User: How can a binder grip a mostly helical site where charged side chains, which are costly to take out of water, lie beside nonpolar ones? The target is a stress-response A/B barrel domain-containing protein from Eubacteriales, and the binder is a nanobody.

Target: MVKHIVMWKWKDEVKQDHPEALVASLQERFKALLGVVPGLKEIEFGANYNGGEYDIALYCAFATKEDQDAYQTNPAHLTVAEIVRASTCGRACVDYEIA

Starting nanobody: EVQLVESGGGVVQPGRSLRLSCAASGFSISGSSMHWVRQAPGKGLEWIGNILIVGLTFYNPSLKSLVTISRDDSTNTLYLQMNSLRAEDTAIYYCAREDLLEDEIVLDYWGKGTLVTVSS

Modelled complex:
């Protein structure tokens, strides 16, 4: 089992423009990858409600490292990733295994 | 072979509008994130904005009220509409394609650019 955790900061103009609708859209778009992306077992996307440095987070679980690698280039994922990449200015990511 | 060819540049008076075109070949622009970037004389590159595969657009905040990016999938052409042109908008304007396989924005193919000169 492989875990993929990513956190981002909004660009200033996105944060200023009250991004609640964008969060909801991204939640639906990420959820729609279940059953489409091979080996994707769990996916969650949400806005940070409790302060700190980062504004949004993604959690994914994959069956194997190979499934996580394939996810990165999957066309369905790329259309969601481009929205996040265009709306954010900071990214932190960790990938780890659980037996 | 991937090619991008910008057109529509030239000399234009301040306060006027101009639409630039970018004809793409060797790939479908509807399947790519496309960007406009400019370089004023003696300056670095300045990002103008992009249009995503899903059709959403994002703009440099300093230019947002002055520019609009669109595309026509049937002609495989990207457009940049610029309004209320000023002398500081004098630049070479490039279109570029984003490499979607990267974790960060990387522009892998660029056109040769089209020169816009805003002058009375």
């Amino acid at each position: 089992m492989v875990k993929h955790i990513v956190m981002w900061k909004w660009k200033d103009e996105v944060k200023q423009d009250h991004p609640e609708a964008l969060v909801a859209s991204l939640q639906e778009r990420f959820k729609a990858l279940l059953g489409v992306v091979p080996g994707l077992k769990e996916i969650e996307f949400g806005a940070n409600y409790n302060g700190g440095e980062y504004d949004i987070a993604l959690y994914c679980a994959f069956a194997t490292k190979e499934d996580q690698d394939a996810y990165q280039t999957n066309p369905a994922h790329l259309t969601v990733a481009e929205i996040v990449r265009a709306s954010t200015c900071g990214r932190a990511c960790v990938d780890y295994e659980i037996a | 072979e991937v090619q991008l060819v910008e057109s529509g540049g030239g000399v234009v008076q301040p306060g006027r509008s101009l639409r630039l075109s970018c004809a793409a070949s060797g790939f479908s622009i509807s399947g790519s994130s496309m960007h406009w970037v400019r370089q004023a004389p003696g300056k670095g590159l300045e990002w103008i904005g992009n249009i995503l595969i899903v059709g959403l657009t994002f703009y440099n905040p300093s230019l947002k009220s002055l520019v609009t990016i669109s595309r026509d999938d049937s002609t495989n052409t990207l457009y940049l509409q610029m309004n209320s042109l000023r002398a500081e908008d004098t630049a070479i304007y490039y279109c570029a394609r984003e490499d979607l396989l990267e974790d960060e924005i990387v522009l892998d193919y660029w056109g040769k650019g089209t020169l816009v000169t805003v002058s009375s």

Advisor: In general, it has to cover nonpolar surface while giving any buried charge a partner. All structures and outcomes here are computed predictions, and none is confirmed by experiment. Numbering runs sequentially along each chain and follows no antibody scheme. Each mutant of the binder is compared with the parent, meaning the best design so far.

User: In CDR1, S33 hydrogen-bonds to target E82. What does S to N at position 33 do?

Advisor: It is predicted to be severely damaging. No reliable bound arrangement emerges, so one can only infer that the larger amide fits poorly beside the glutamate.

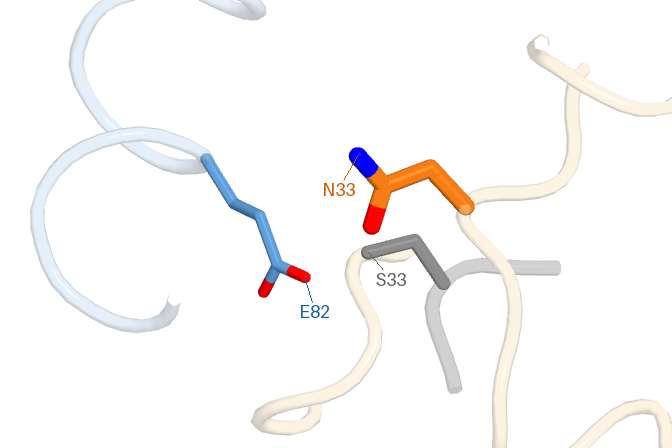
S to N at position 33 is shown near target E82, with the old side chain gray, the new one orange and target residues blue. Here and below, any dashes link polar atoms that lie close in one sampled model; the text follows the consensus of the predictions, so the two can differ.

User: L56 in CDR2 rests against target I83. What about L to D at position 56?

Advisor: Predicted binding is reduced. The aspartate keeps no consistent contact with the target, probably because a short, charged side chain is a poor partner for isoleucine.

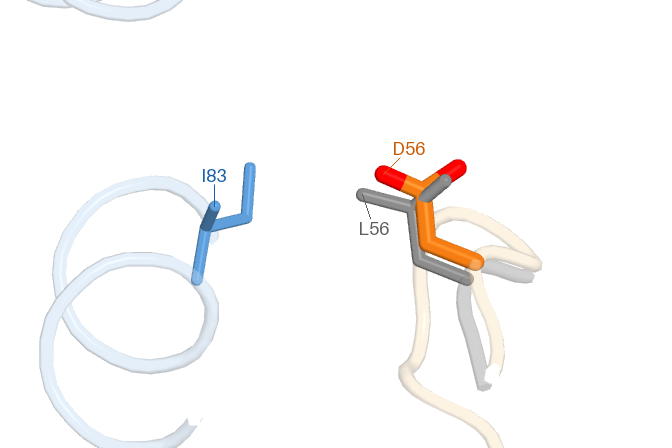
L to D at position 56 is shown with target I83.

User: Returning to the serine that bonds to target E82, how does S to R at position 33 fare?

Advisor: This mutant is expected to be a much weaker binder, and it cannot be placed on the target with confidence. Arginine could in principle pair with glutamate, but its bulk may prevent that here.

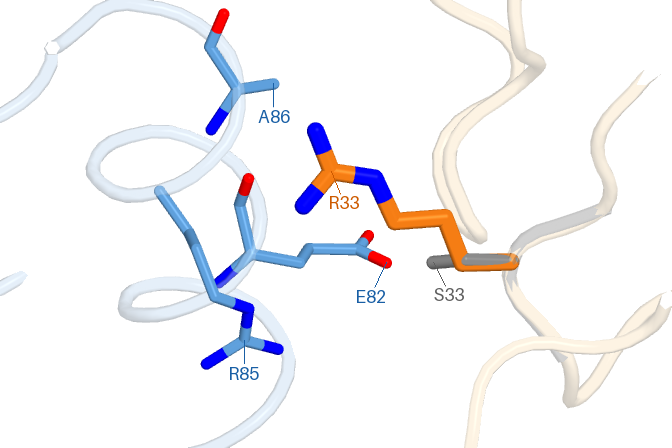
S to R at position 33 is overlaid on the parent's pose, with target E82, R85 and A86.

User: I53 in CDR2 touches target T79 and E82, with a backbone hydrogen bond to the latter. E102 in CDR3 has a backbone hydrogen bond to target R85. What follows from I to R at position 53 plus E to W at position 102?

Advisor: The pair is expected to reduce affinity. R53 keeps the contacts with target E82 and adds a salt bridge, but leaves T79. W102 lies against target T73 and loses the bond to R85. Elsewhere, binder K64 gains a salt bridge to target D17, while binder V54 loses its backbone bond to E82 and binder L101 leaves T73. The lost bonds may outweigh the new charge pairs, though neither replacement can be blamed alone.

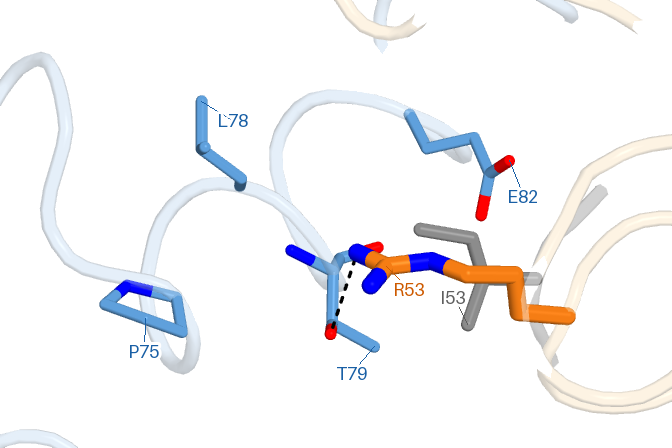
I to R at position 53 is shown with target P75, L78, T79 and E82.

User: D103 in CDR3 lies against target R91 and forms a salt bridge with it. What about D to E at position 103?

Advisor: Predicted binding is essentially unchanged, and the parent stays. Glutamate keeps the salt bridge without the packing, which suggests that either acid can reach the arginine.

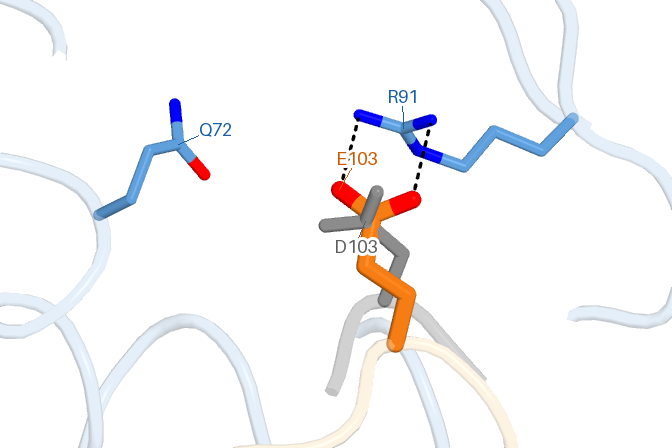
D to E at position 103 is shown with target Q72 and R91.

User: And L to M at position 56, where leucine contacts target I83?

Advisor: Predicted binding is improved, and this mutant becomes the parent. Methionine touches the same residue, so the contacts alone do not explain the gain. Its flexible chain may fit more closely while preserving the nonpolar character that aspartate lacks.

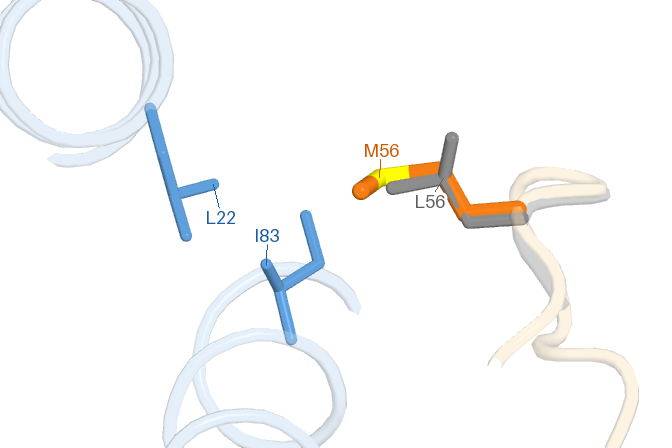
L to M at position 56 is shown with target L22 and I83.

User: E98 in CDR3 forms a salt bridge with target R85, and binder I53 sits on target T79 and E82. What happens with I to N at position 53 and E to Q at position 98?

Advisor: Together they are predicted to be highly damaging. N53 hydrogen-bonds to target T79 but leaves E82, and Q98 trades the salt bridge for a hydrogen bond to E82. Binder S33 and L100 gain packing against that glutamate, while V54 loses its backbone bond to it. Binder D103 gains a backbone bond to target R85 and stops packing against R91. Losing the charge pair and the CDR2 backbone bonds is a plausible cause, but the two replacements cannot be separated.

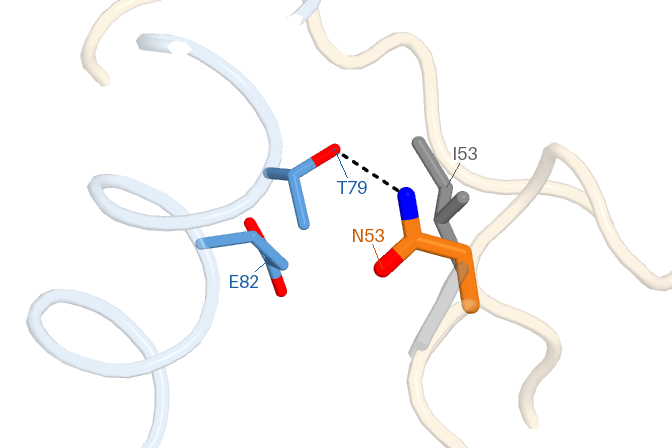
I to N at position 53 is shown with target T79 and E82.

User: What if that partner of target R85 is shortened, with E to D at position 98?

Advisor: The replacement is predicted to be tolerated, with no clear gain, so it is not carried forward. Aspartate still bridges to R85, although binder L101 loses touch with target T73. Charge seems to matter more here than exact length.

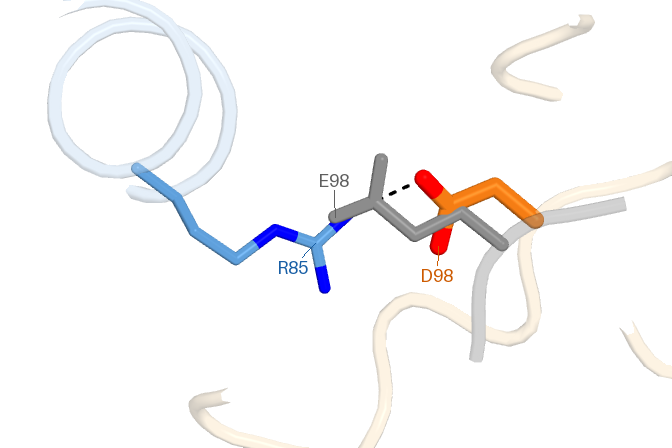
E to D at position 98 is shown with target R85.

User: S32 in CDR1 has no lasting target contact, while binder D103 packs and pairs with target R91. How about S to A at position 32 with D to Y at position 103?

Advisor: This combination is expected to enhance affinity, and both replacements join M56 in the parent. A32 makes no regular contact either, and Y103 lies against R91 without a salt bridge. An aromatic ring can suit arginine's flat, charged group, and alanine might influence loop shape, but neither effect is isolated.

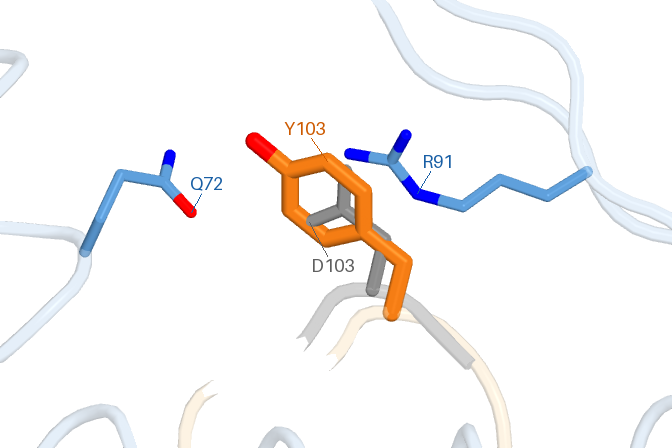
D to Y at position 103 is shown with target Q72 and R91.

User: L101 in CDR3 touches target T73 and L78. What does L to Y at position 101 give?

Advisor: The mutant is inferior by the score. Tyrosine meets the same residues, so the contacts leave this unexplained. Its rigid ring may match the surface less well.

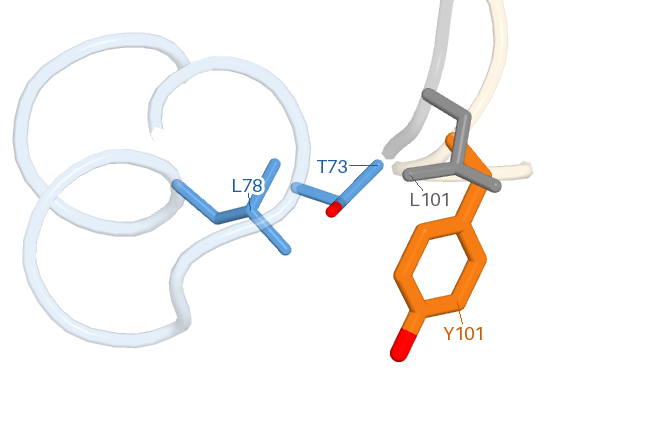
L to Y at position 101 is shown with target T73 and L78.

User: Binder E102 has that backbone bond to target R85. What about E to P at position 102?

Advisor: Predicted binding is sharply reduced. Proline keeps the bond and touches target L78, as binder L100 now does. Binder L101 leaves target T73 and L78 and gains a backbone bond to R85, while binder V54 loses its bond to target E82 and meets R29. Proline's restricted backbone probably reshapes CDR3, with effects reaching CDR2.

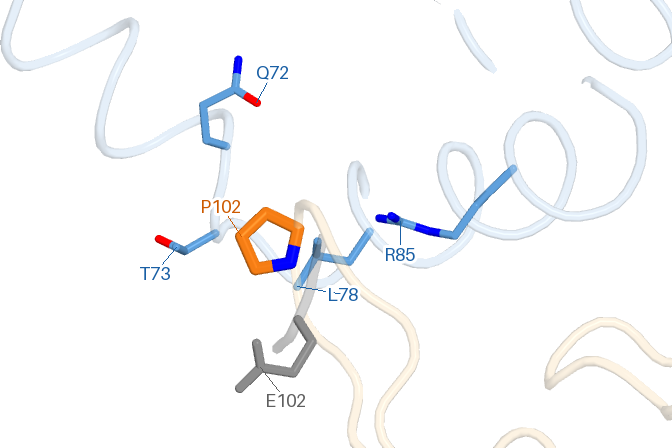
E to P at position 102 is shown with the parent overlaid on the new pose, near target Q72, T73, L78 and R85.

User: I105 in CDR3 leans on target R85. How does I to T at position 105 compare?

Advisor: Predicted binding is about the same, and the parent keeps isoleucine. The smaller threonine only grazes R85, suggesting that this packing contributes little.

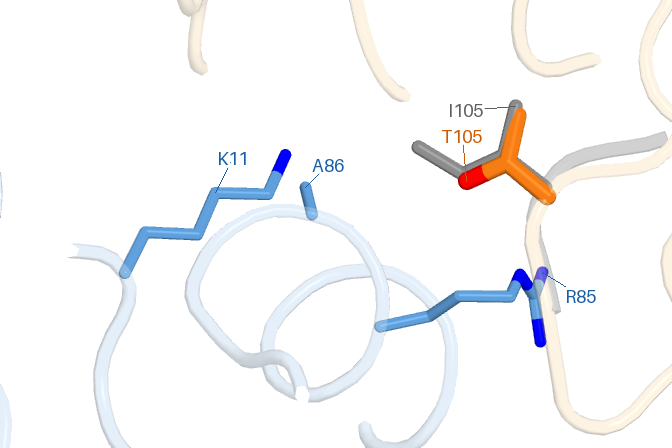
I to T at position 105 is shown with target K11, R85 and A86.

User: In the current parent, I53 packs against target E82 and has a backbone bond to it. What comes of I to W at position 53?

Advisor: A far weaker binder is expected, with no dependable docking geometry. The large indole may crowd the loop where its backbone approaches the glutamate.

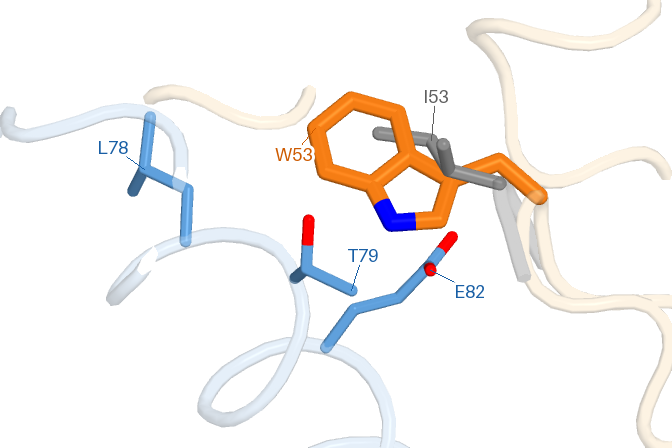
I to W at position 53 is shown with target L78, T79 and E82.

User: Binder S33 now makes only slight contact with target E82. What about S to D at position 33?

Advisor: It is predicted to be very damaging, and the binder's placement becomes uncertain. Repulsion from E82 may contribute, but neutral asparagine and positive arginine also fare badly, so limited room is the simpler shared inference.

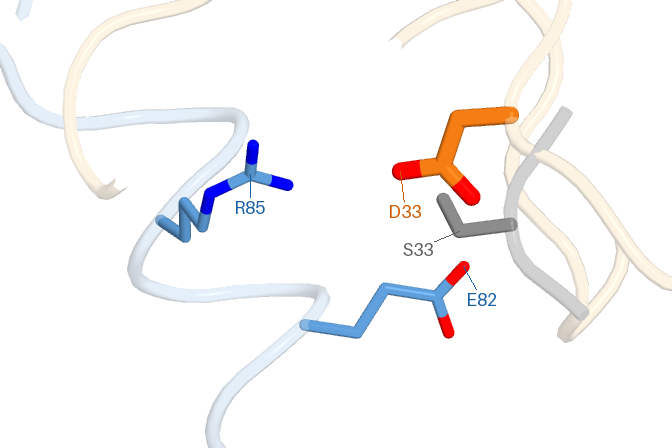
S to D at position 33 is shown with target E82 and R85.

User: F58 in CDR2 covers target A86 and S87. What is the effect of F to M at position 58?

Advisor: It is expected to reduce affinity greatly. Methionine retains A86 but loses S87, probably because a narrow chain cannot cover these small residues as a broad ring does.

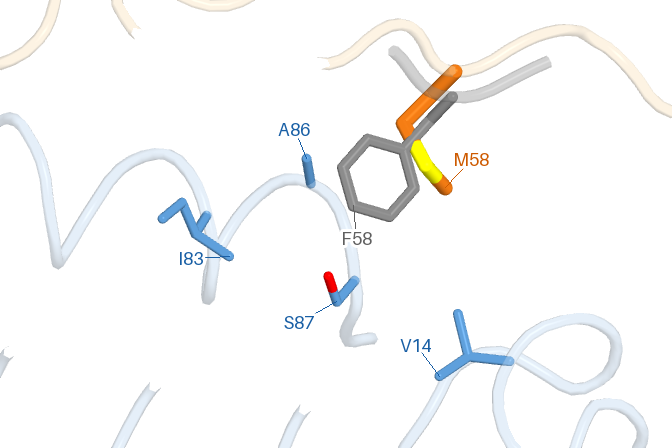
F to M at position 58 is shown with target V14, I83, A86 and S87.

User: And E to A at position 98, where glutamate bridges to target R85?

Advisor: That mutant is far inferior by the score. Alanine makes no persistent target contact. Binder L100 gains contact with target E82, but binder V54 loses its backbone bond there and binder L101 leaves target L78. Since aspartate is tolerated, the salt bridge likely helps hold the wider interface in place.

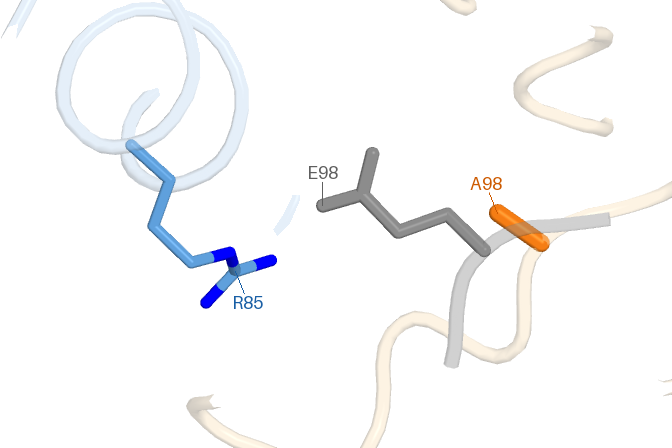
E to A at position 98 is shown with target R85.

User: Which design is best overall?

Advisor: It carries S to A at position 32, L to M at position 56 and D to Y at position 103. It is expected to be a much stronger binder than the starting nanobody, and its interface is modelled with confidence.

Final nanobody: EVQLVESGGGVVQPGRSLRLSCAASGFSISGASMHWVRQAPGKGLEWIGNILIVGMTFYNPSLKSLVTISRDDSTNTLYLQMNSLRAEDTAIYYCAREDLLEYEIVLDYWGKGTLVTVSS

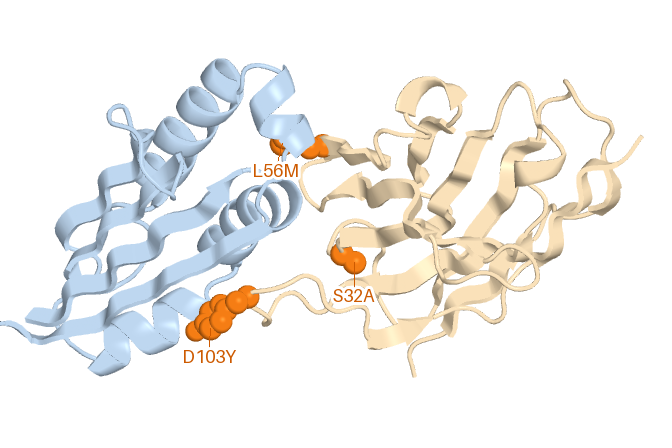
The whole final complex is shown with the target pale blue, the binder pale orange and the side chains that differ from the start as orange spheres.

User: What does this target want from a binder?

Advisor: The predictions favor polar partners for target E82 and R85, surrounded by nonpolar packing. Target E82 takes backbone hydrogen bonds from binder I53 and V54. Target R85 takes a backbone bond from binder E102 and a salt bridge from position 98, where either acid serves.

Around these, binder L52, V54 and M56 cover target I83, with methionine preferred to leucine at 56. The predictions also favor phenylalanine at 58 against target A86 and S87, leucine at 101 against target T73 and L78, and a small serine at 33. Target R91 accepts an acid or tyrosine at binder position 103, although the gain with tyrosine appears only alongside A32. Position 105 tolerates threonine.

In the binder, the predictions argue against larger residues at 33, tryptophan at 53, aspartate at 56, methionine at 58, loss of the charge at 98, tyrosine at 101 and proline at 102. They also disfavor new contacts that come at the expense of the backbone bonds to target E82.